Reading an antibody interface with a DUF4287 domain-containing protein

An aspartate in a loop between helices was the most distinctive residue at this site on the target, a DUF4287 domain-containing protein. The binder was an antibody Fv with heavy (HC) and light (LC) variable domains. Every structure and binding outcome here was predicted by computer, and none was measured.

Target sequence: MSFQAYLDNIQTKTGKTPADFRTLAAKKGLAGPKGLLPGIKAGDVIAWLKQDFDLGHGHSMAIVALLKGMKKEGDK

Starting binder: VH: QVQLVQSGAEVKKPGSSVKVSCKASGGDFSRSAIHWVRQAPGQGLEYLGYIRVYTGRTNYNEKFKGRVTITADKSTSTAYMELSSLRSEDTAVYYCARTDNTLSGYDEFYWGQGTMVTVSS VL: DVVMTQSPLSLPVTLGQPASISCRSSQSLDDMFGQADLYWFQQRPGQSPRRLIYKVSNRFSGVPDRFSGSGSGTDFTLKISRVEAEDVGVYYCMQEDFGMWTFGQGTKLEIK

This is the structural model for those sequences.
Amino acid sequence: MSFQAYLDNIQTKTGKTPADFRTLAAKKGLAGPKGLLPGIKAGDVIAWLKQDFDLGHGHSMAIVALLKGMKKEGDK
Amino acid sequence: QVQLVQSGAEVKKPGSSVKVSCKASGGDFSRSAIHWVRQAPGQGLEYLGYIRVYTGRTNYNEKFKGRVTITADKSTSTAYMELSSLRSEDTAVYYCARTDNTLSGYDEFYWGQGTMVTVSS
Amino acid sequence: DVVMTQSPLSLPVTLGQPASISCRSSQSLDDMFGQADLYWFQQRPGQSPRRLIYKVSNRFSGVPDRFSGSGSGTDFTLKISRVEAEDVGVYYCMQEDFGMWTFGQGTKLEIK
């Protein structure tokens, strides 16, 4: 399953786009344009995503990769 | 130590409803999810649905939509499963299960002792 | 919807011998990192289910090392290297997706 397919599945299940997750992560003080904010670990983001959206580990790591700028919309 | 204690056995008539309670102790109930699973005599496990306590978000197995309602009361650390329009094939042991997600990306599991619900005329 | 299929449904084993239980999914469970949210549970006679394995191959705390899990994609296996009397019960694989659980039918392990 490609990275974009993961984002599409997350959007289908949660109603949230990649842009929405960037906005929400910023509002939560978890991430910004340069990646995760100082002191924020991937585990903090995963816990937030599970709690608020019931994302499993693989889907949560996809959003972490998105927020860190390691992956983006359209990537395989 | 997380423990789940369920309400006692119930005998119900067809067409009635049952509400099973699941009281949690230990850990942070508000950050958990409570799942409901049943097991008819001699049969396998059958999933009903869950509640994410923090958000109140519920999701149900399509087979039981319209008949099952799962709720939680944070103030008493208790979750409930209500099943309506009971039939004889609803006779089963009903389990609650609590999941706490770990920072390593997997869930920790705790199971209640089960509640026998018998539906007979 | 994902269907989880176990085989065999009944597994008689001689004490001290290995046992192997198969679980197959109707679609790949692998995420983009090659991991799957696949769990194994044990249910001893008259008891609630008990956690055994998370993410295909990782034992939960307190699970004896004679239990091991493996697999990827659509094919997963639980092995018991040397069956003990306390291992009698029904074993379930379970897949988790967005909070929802799907169980296999169960494999009943019995001592011959």
């Amino acid at each position: 399953m490609s990275f974009q397919a993961y984002l599409d599945n997350i959007q289908t299940k949660t109603g949230k786009t990649p842009a929405d997750f960037r906005t929400l992560a910023a509002k939560k003080g978890l991430a910004g344009p340069k990646g995760l904010l100082p002191g924020i670990k991937a585990g903090d983001v995963i816990a937030w995503l599970k709690q608020d959206f019931d994302l499993g580990h693989g889907h949560s790591m996809a959003i972490v990769a998105l927020l860190k700028g390691m992956k983006k919309e359209g990537d395989k | 130590q997380v423990q789940l204690v369920q309400s006692g056995a119930e005998v119900k008539k067809p067409g009635s409803s049952v509400k099973v309670s699941c009281k949690a102790s230990g850990g942070d109930f508000s950050r958990s999810a409570i799942h409901w699973v049943r097991q008819a005599p001699g049969q396998g496990l059958e999933y009903l649905g869950y509640i994410r306590v923090y958000t109140g978000r519920t999701n149900y197995n399509e087979k039981f939509k319209g008949r099952v309602t799962i709720t939680a009361d944070k103030s008493t650390s208790t979750a409930y499963m209500e099943l309506s329009s009971l039939r004889s094939e609803d006779t089963a042991v009903y389990y609650c299960a609590r999941t706490d997600n770990t920072l390593s990306g997997y869930d920790e599991f705790y199971w209640g002792q089960g509640t026998m619900v018998t539906v007979s005329s | 919807d994902v269907v989880m299929t176990q085989s065999p449904l009944s597994l008689p084993v001689t004490l001290g011998q290995p046992a192997s239980i198969s679980c197959r999914s109707s679609q790949s469970l692998d995420d983009m990192f090659g991991q799957a949210d696949l769990y194994w549970f044990q249910q001893r006679p008259g008891q609630s289910p008990r956690r055994l394995i998370y993410k295909v191959s990782n034992r939960f705390s307190g699970v004896p090392d004679r239990f091991s899990g493996s697999g990827s994609g659509t094919d997963f296996t639980l092995k018991i290297s040397r069956v003990e009397a306390e291992d009698v019960g029904v074993y379930y694989c379970m897949q988790e997706d967005f909070g929802m659980w799907t169980f296999g039918q169960g494999t009943k392990l019995e001592i011959k």

Numbering runs sequentially along each chain, not by an antibody scheme, and residues without HC or LC belong to the target. At the start, that aspartate, Asp54, met HC Tyr50, HC Arg52 and HC Arg57 of CDR-H2. CDR-H3 lay against Lys50, while the light chain covered a surface including Phe3, Tyr6, Leu55, His57 and Met61. Each variant was made from, and compared with, the best design so far, called the parent sequence.

Incorporating HC Tyr50Ser was predicted to reduce affinity. The tyrosine had rested against Asp54 and hydrogen-bonded to it, and the variant could not be placed reliably on the target. Serine keeps a hydroxyl but holds it much nearer the backbone, probably too far away for the same bond.

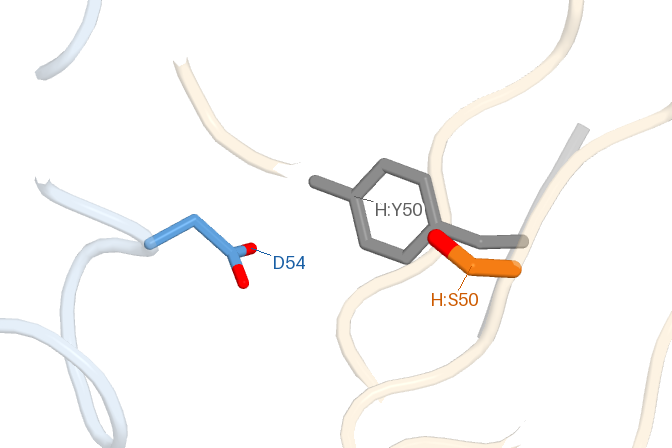
HC Tyr50Ser beside target Asp54, with the old side chain in gray, the new one in orange and the target in blue. These views use one predicted model apiece and draw its polar contacts as dashes; the text counts only contacts that most of the models share.

The bottom line on HC Arg52Tyr with HC Tyr54Thr was far poorer predicted binding. Both original residues had leaned on Gln51, and the arginine had formed a salt bridge with Asp54. No dependable structure emerged. Losing the charge, the neighbouring ring or both could have been responsible.

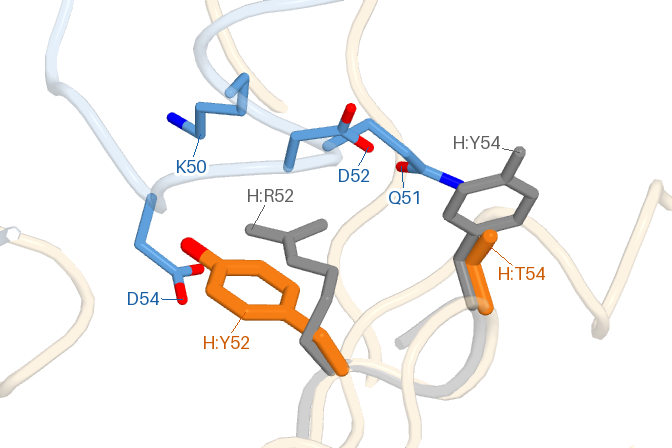
HC Arg52Tyr and HC Tyr54Thr, laid onto the parent's pose, near target Lys50, Gln51, Asp52 and Asp54.

On this target, HC Arg52Tyr, LC Lys55Arg and LC Gly99Asn together amounted to a probable large impairment. The binding geometry was uncertain, but tyrosine again could not supply the salt bridge to Asp54. LC Lys55 had hydrogen-bonded to His57 and LC Gly99 had grazed Asp54, so larger side chains there may have added to the cost.

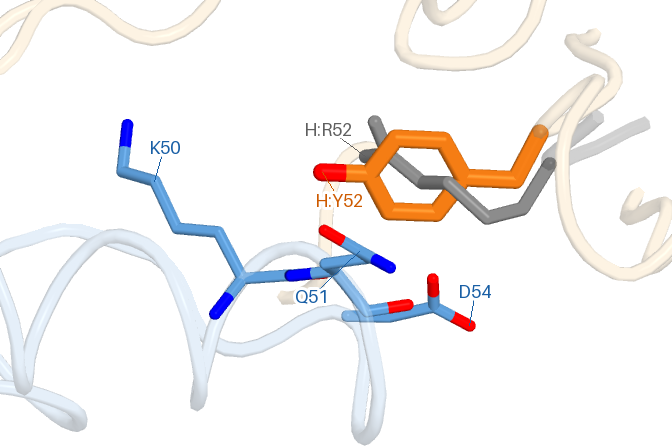
HC Arg52Tyr with target Lys50, Gln51 and Asp54.

HC Arg57Glu was evaluated next, and this binder was predicted to bind far more weakly than the parent sequence. The arginine had paired with Asp54 and donated a hydrogen bond to the Lys13 backbone. Although the variant's position was unresolved, glutamate can do neither job, and its negative charge would be expected to repel Asp54.

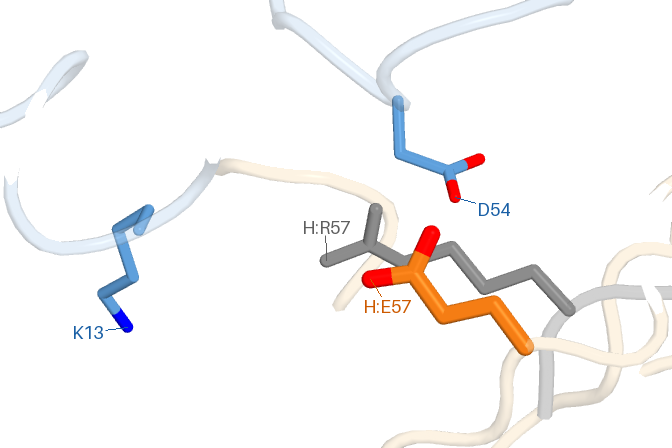
HC Arg57Glu with target Lys13 and Asp54.

Incorporating HC Arg31Tyr, HC Gly105Ser and LC Met32Ile was predicted to reduce affinity sharply. HC Arg31 had lain against Gln51, and HC Gly105 had brushed His57. LC Met32 had nestled among Phe3, Tyr6 and Ala62, its backbone hydrogen-bonded to Tyr6. Branched isoleucine may fit there less easily than flexible methionine, but without a trustworthy structure or separate variants the cause stayed open.

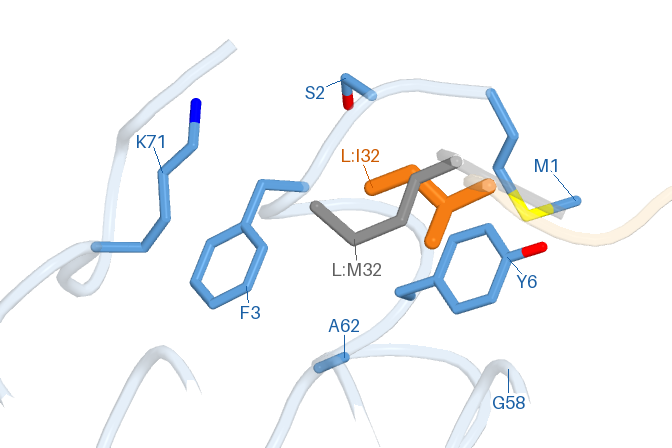
LC Met32Ile among target residues including Phe3, Tyr6, Gly58 and Ala62.

For HC Arg57Lys with LC Asp37Arg, the bottom line was poorer computed binding. The new contacts could not be established. Lysine keeps the charge but lacks arginine's broad hydrogen-bonding group, which had spanned Asp54 and the Lys13 backbone. The LC replacement also reversed a charge and added bulk near Gly56 and His57, so either could have mattered.

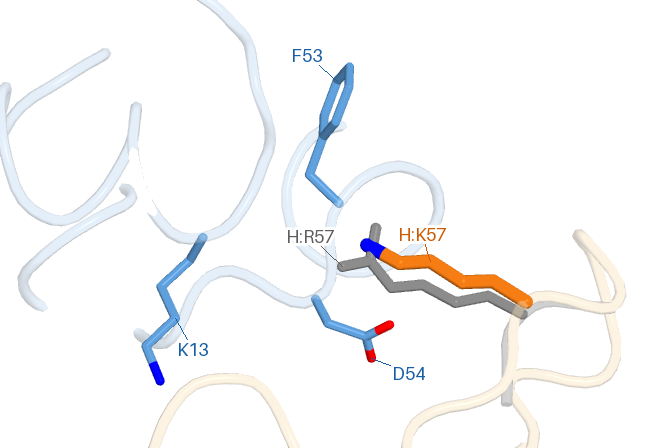
HC Arg57Lys with target Lys13, Phe53 and Asp54.

Against the target, HC Arg31Thr, LC Glu96His and LC Phe98Arg were a probable severe impairment. In CDR-L3, LC Phe98 had sat against Ile10, Lys13, Leu55 and His59, a partly hydrophobic, partly basic patch that seems ill suited to arginine. The other replacements altered a side chain resting on Gln51 and one skimming Asp54 and Gly56. No clear binding mode emerged, and the effects could not be separated.

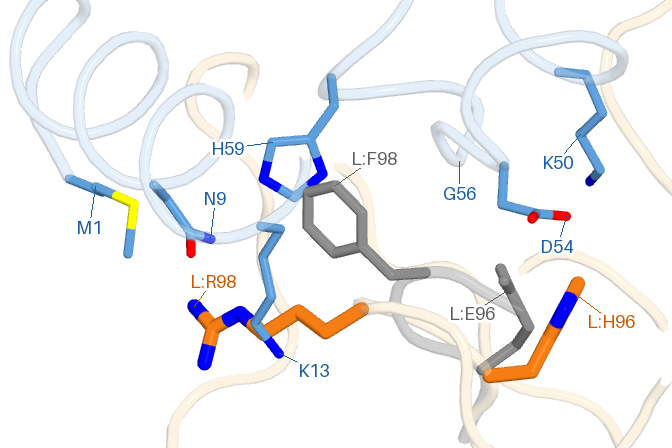
LC Phe98Arg and LC Glu96His, laid onto the parent's pose, near target Lys13, Lys50, Asp54, Gly56 and His59.

When LC Asp31Asn was evaluated, the binder was predicted to bind more weakly than the parent sequence. This CDR-L1 aspartate had fitted against Tyr6 and Gly58. Asparagine is almost the same size, which suggests that charge or hydrogen-bonding pattern mattered, though there was no reliable complex to show how.

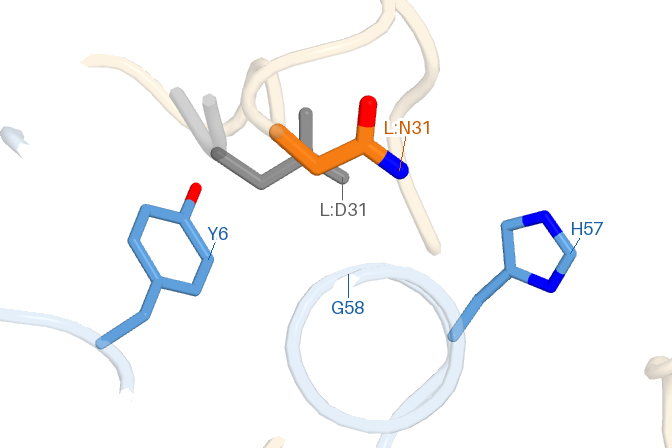
LC Asp31Asn with target Tyr6, His57 and Gly58.

Incorporating HC Gly105Tyr was predicted to leave affinity about the same. The new CDR-H3 ring settled against His57, which glycine had only brushed. Elsewhere LC Phe98 gained contact with Thr14, while HC Arg52 lost its packing with Gln51. These shifts may have cancelled out, and the replacement was not kept.

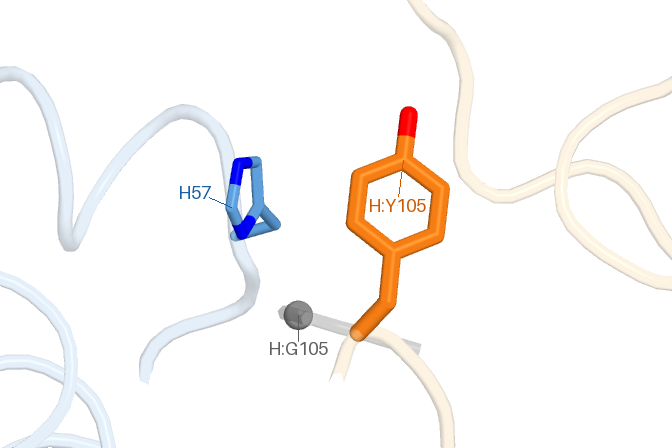
HC Gly105Tyr beside target His57.

The bottom line on HC Leu103Lys, HC Asp107Gln and LC Gly99Ser was that predicted binding was essentially unaffected. HC position 103 lost its faint contact with Gly43 and Ala47, and HC position 107 lost its salt bridge to Lys50. LC Ser99 met Asp54 with a new hydrogen bond, which may have compensated, or the bridge may have been worth little. The parent sequence stayed.

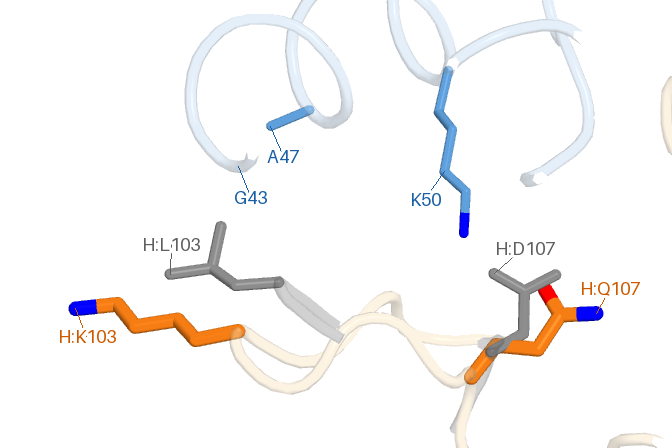
HC Leu103Lys and HC Asp107Gln with target Gly43, Ala47 and Lys50.

HC Arg52Gln with LC Asp97Ser was a probable impairment on this target. LC Asp97 had made only glancing contact with Lys13 and His59, whereas HC Arg52 had paired with Asp54, a charge pairing that neutral glutamine cannot reproduce. That seems the likelier cause, but it was not isolated, and the variant's placement was uncertain.

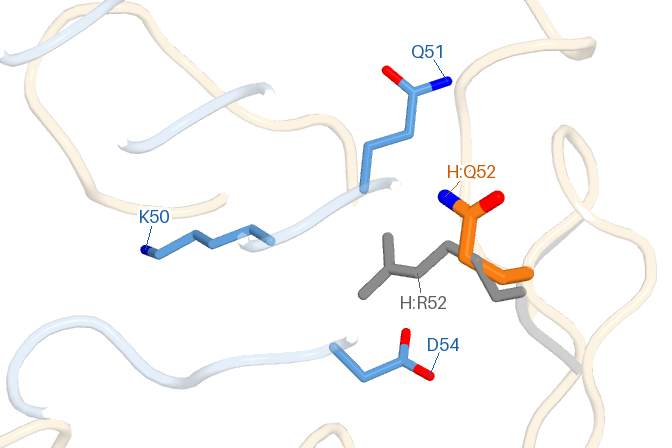
HC Arg52Gln with target Lys50, Gln51 and Asp54.

HC Tyr54Phe and LC Phe33Arg were evaluated together, and the binder was expected to bind more weakly than the parent sequence. The first removed only a hydroxyl from the ring against Gln51. The second put a charge where a phenyl ring had covered the hydrophobic Met61, plausibly the greater disturbance, although no settled structure confirmed it.

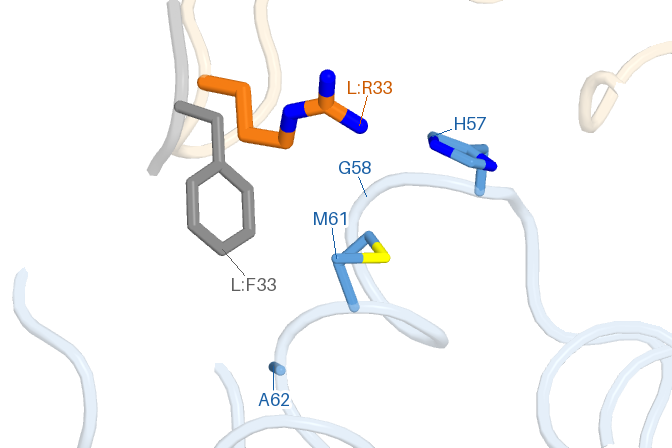
LC Phe33Arg with target His57, Gly58, Met61 and Ala62.

Incorporating HC Leu103Lys, HC Asp107Gln and LC Met100Gln was not predicted to alter affinity appreciably. HC Lys103 just reached Asp44, and LC position 100 had no lasting target contact before or after. The salt bridge to Lys50 disappeared again, this time with no clear substitute, suggesting that it contributed little overall. These replacements were not adopted here.

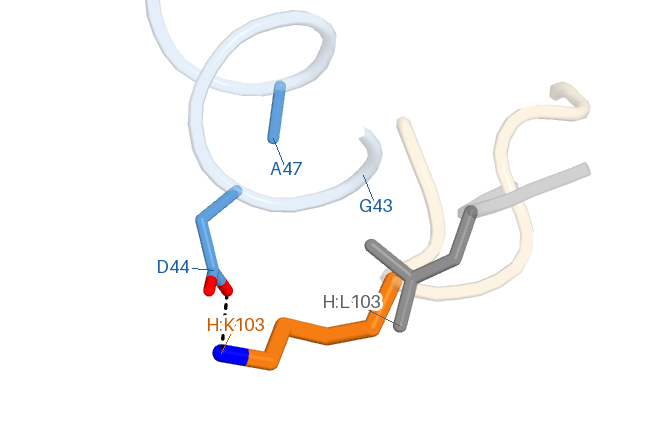
HC Leu103Lys with target Gly43, Asp44 and Ala47.

For HC Tyr54Ser with HC Thr55His, the bottom line was improved predicted binding. HC Ser54 hydrogen-bonded to Gln51, on which the tyrosine had simply rested. Where threonine had hardly reached the target, HC His55 lay against Asp52 and hydrogen-bonded to it and to the Gln51 backbone. This polar helix end seemed to suit hydrogen-bonding partners, though neither replacement could be credited alone. Both entered the parent sequence.

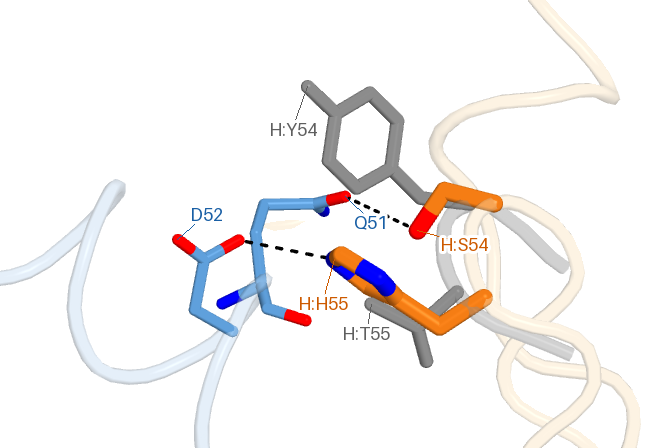
HC Thr55His and HC Tyr54Ser with target Gln51 and Asp52.

On the target, HC Asn101Val was a probable improvement. Asparagine had touched Lys50, and valine kept that contact while adding Ala47. A small hydrophobic side chain plausibly suits the alanine methyl group and the hydrocarbon stem of the lysine. Elsewhere, LC Asp31 gained a hydrogen bond to the Gly58 backbone, LC Gln35 came against His57, and HC Arg52 no longer sat close to the like charge of Lys50. The valine was carried forward.

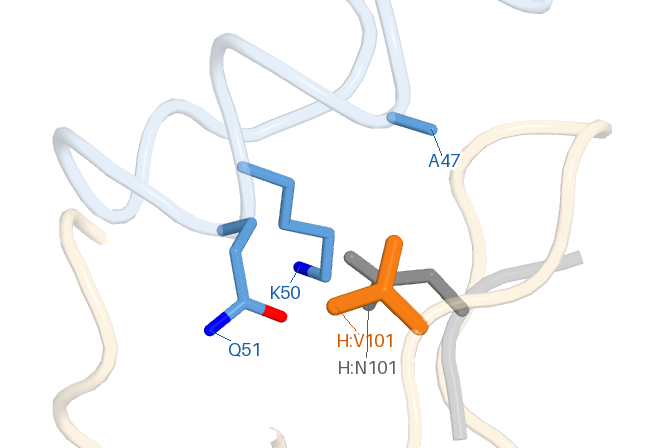
HC Asn101Val with target Ala47, Lys50 and Gln51.

HC Leu103Lys, HC Asp107Gln and LC Gln35Gly were evaluated next, and this binder was predicted to bind far more strongly than the parent sequence. HC Lys103, like the leucine, only skimmed Gly43, Asp44 and Ala47. HC Gln107 gave up the Lys50 salt bridge, and LC Gly35 kept only a light touch on His57. Meanwhile LC Lys55 gained a hydrogen bond to His57, and HC Arg57 settled against Phe53.

The local contacts did not explain so large a gain. Glycine may have made room around His57, since the HC pair had made little difference in earlier combinations. However, the parent sequence had changed since then, so the credit belonged to the set. All three replacements were kept.

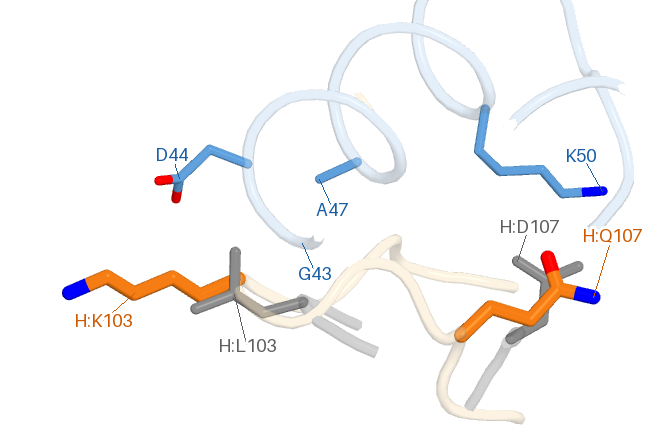
HC Leu103Lys and HC Asp107Gln with target Gly43, Asp44, Ala47 and Lys50.

Incorporating HC Gly105Arg and LC Gly99Lys was predicted to reduce affinity greatly. The HC glycine had grazed Gly43, Ile46 and Ala47, and the LC glycine Lys50 and Asp54. Now the arginine lay on His57 and the lysine on Asp54, without a salt bridge. The HC Ser104 backbone bonded to His57, LC Asp97 paired with Lys13, and LC Phe98 reached Ile10. However, HC Arg31 lost its packing and backbone hydrogen bond with Gln51, and LC Met32 lost its backbone bond to Tyr6. The long, charged side chains may have pushed the binder off those contacts, and neither was kept.

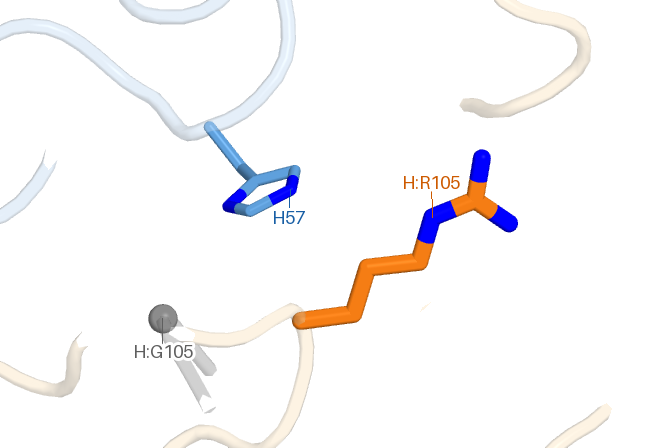
HC Gly105Arg beside target His57, with the parent laid onto the variant's pose.

The best design overall carried HC Tyr54Ser, HC Thr55His, HC Asn101Val, HC Leu103Lys, HC Asp107Gln and LC Gln35Gly. It was predicted to bind far better than the start, and its interface was modelled with confidence.

Final binder: VH: QVQLVQSGAEVKKPGSSVKVSCKASGGDFSRSAIHWVRQAPGQGLEYLGYIRVSHGRTNYNEKFKGRVTITADKSTSTAYMELSSLRSEDTAVYYCARTDVTKSGYQEFYWGQGTMVTVSS VL: DVVMTQSPLSLPVTLGQPASISCRSSQSLDDMFGGADLYWFQQRPGQSPRRLIYKVSNRFSGVPDRFSGSGSGTDFTLKISRVEAEDVGVYYCMQEDFGMWTFGQGTKLEIK

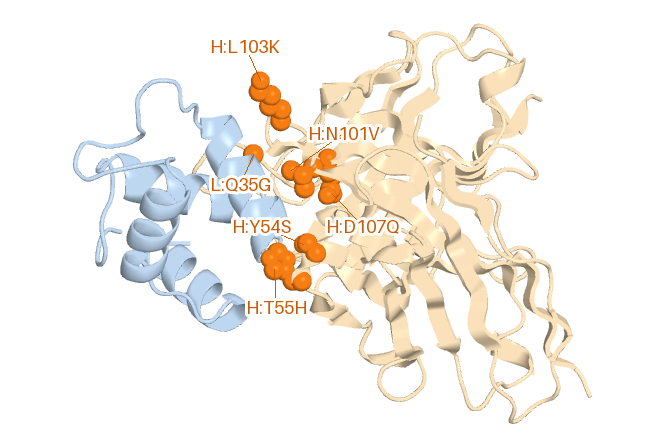
The whole final complex, with the target in pale blue, the binder in pale orange and side chains that differ from the start as orange spheres.

The predictions favored a binder that surrounded Asp54 with a hydrogen bond from HC Tyr50 and salt bridges from HC Arg52 and HC Arg57. Along the adjoining helix, they favored HC Arg31 on Gln51, the polar pair HC Ser54 and HC His55 near Gln51 and Asp52, and a small hydrophobic HC Val101 on Ala47 and Lys50. An acid at HC position 107 appeared dispensable, and in the final model LC Glu96 paired with Lys50.

On the light chain, they favored hydrophobic side chains: LC Met32 on Phe3 and Tyr6, LC Phe33 on Phe3, Met61 and Ala62, and LC Phe98 on Lys13, Leu55 and His59. His57 took hydrogen bonds from LC Asp31, LC Lys55 and, at its backbone, LC Asp37, with a small LC Gly35 nearby. The clearest things to avoid were shortening HC Tyr50, reversing the charge of HC Arg57 and neutralizing LC Asp31. On the less direct evidence of combined replacements, the predictions also disfavored removing HC Arg52, putting arginine in place of either contacting LC phenylalanine, and placing long basic side chains at HC position 105 and LC position 99 together.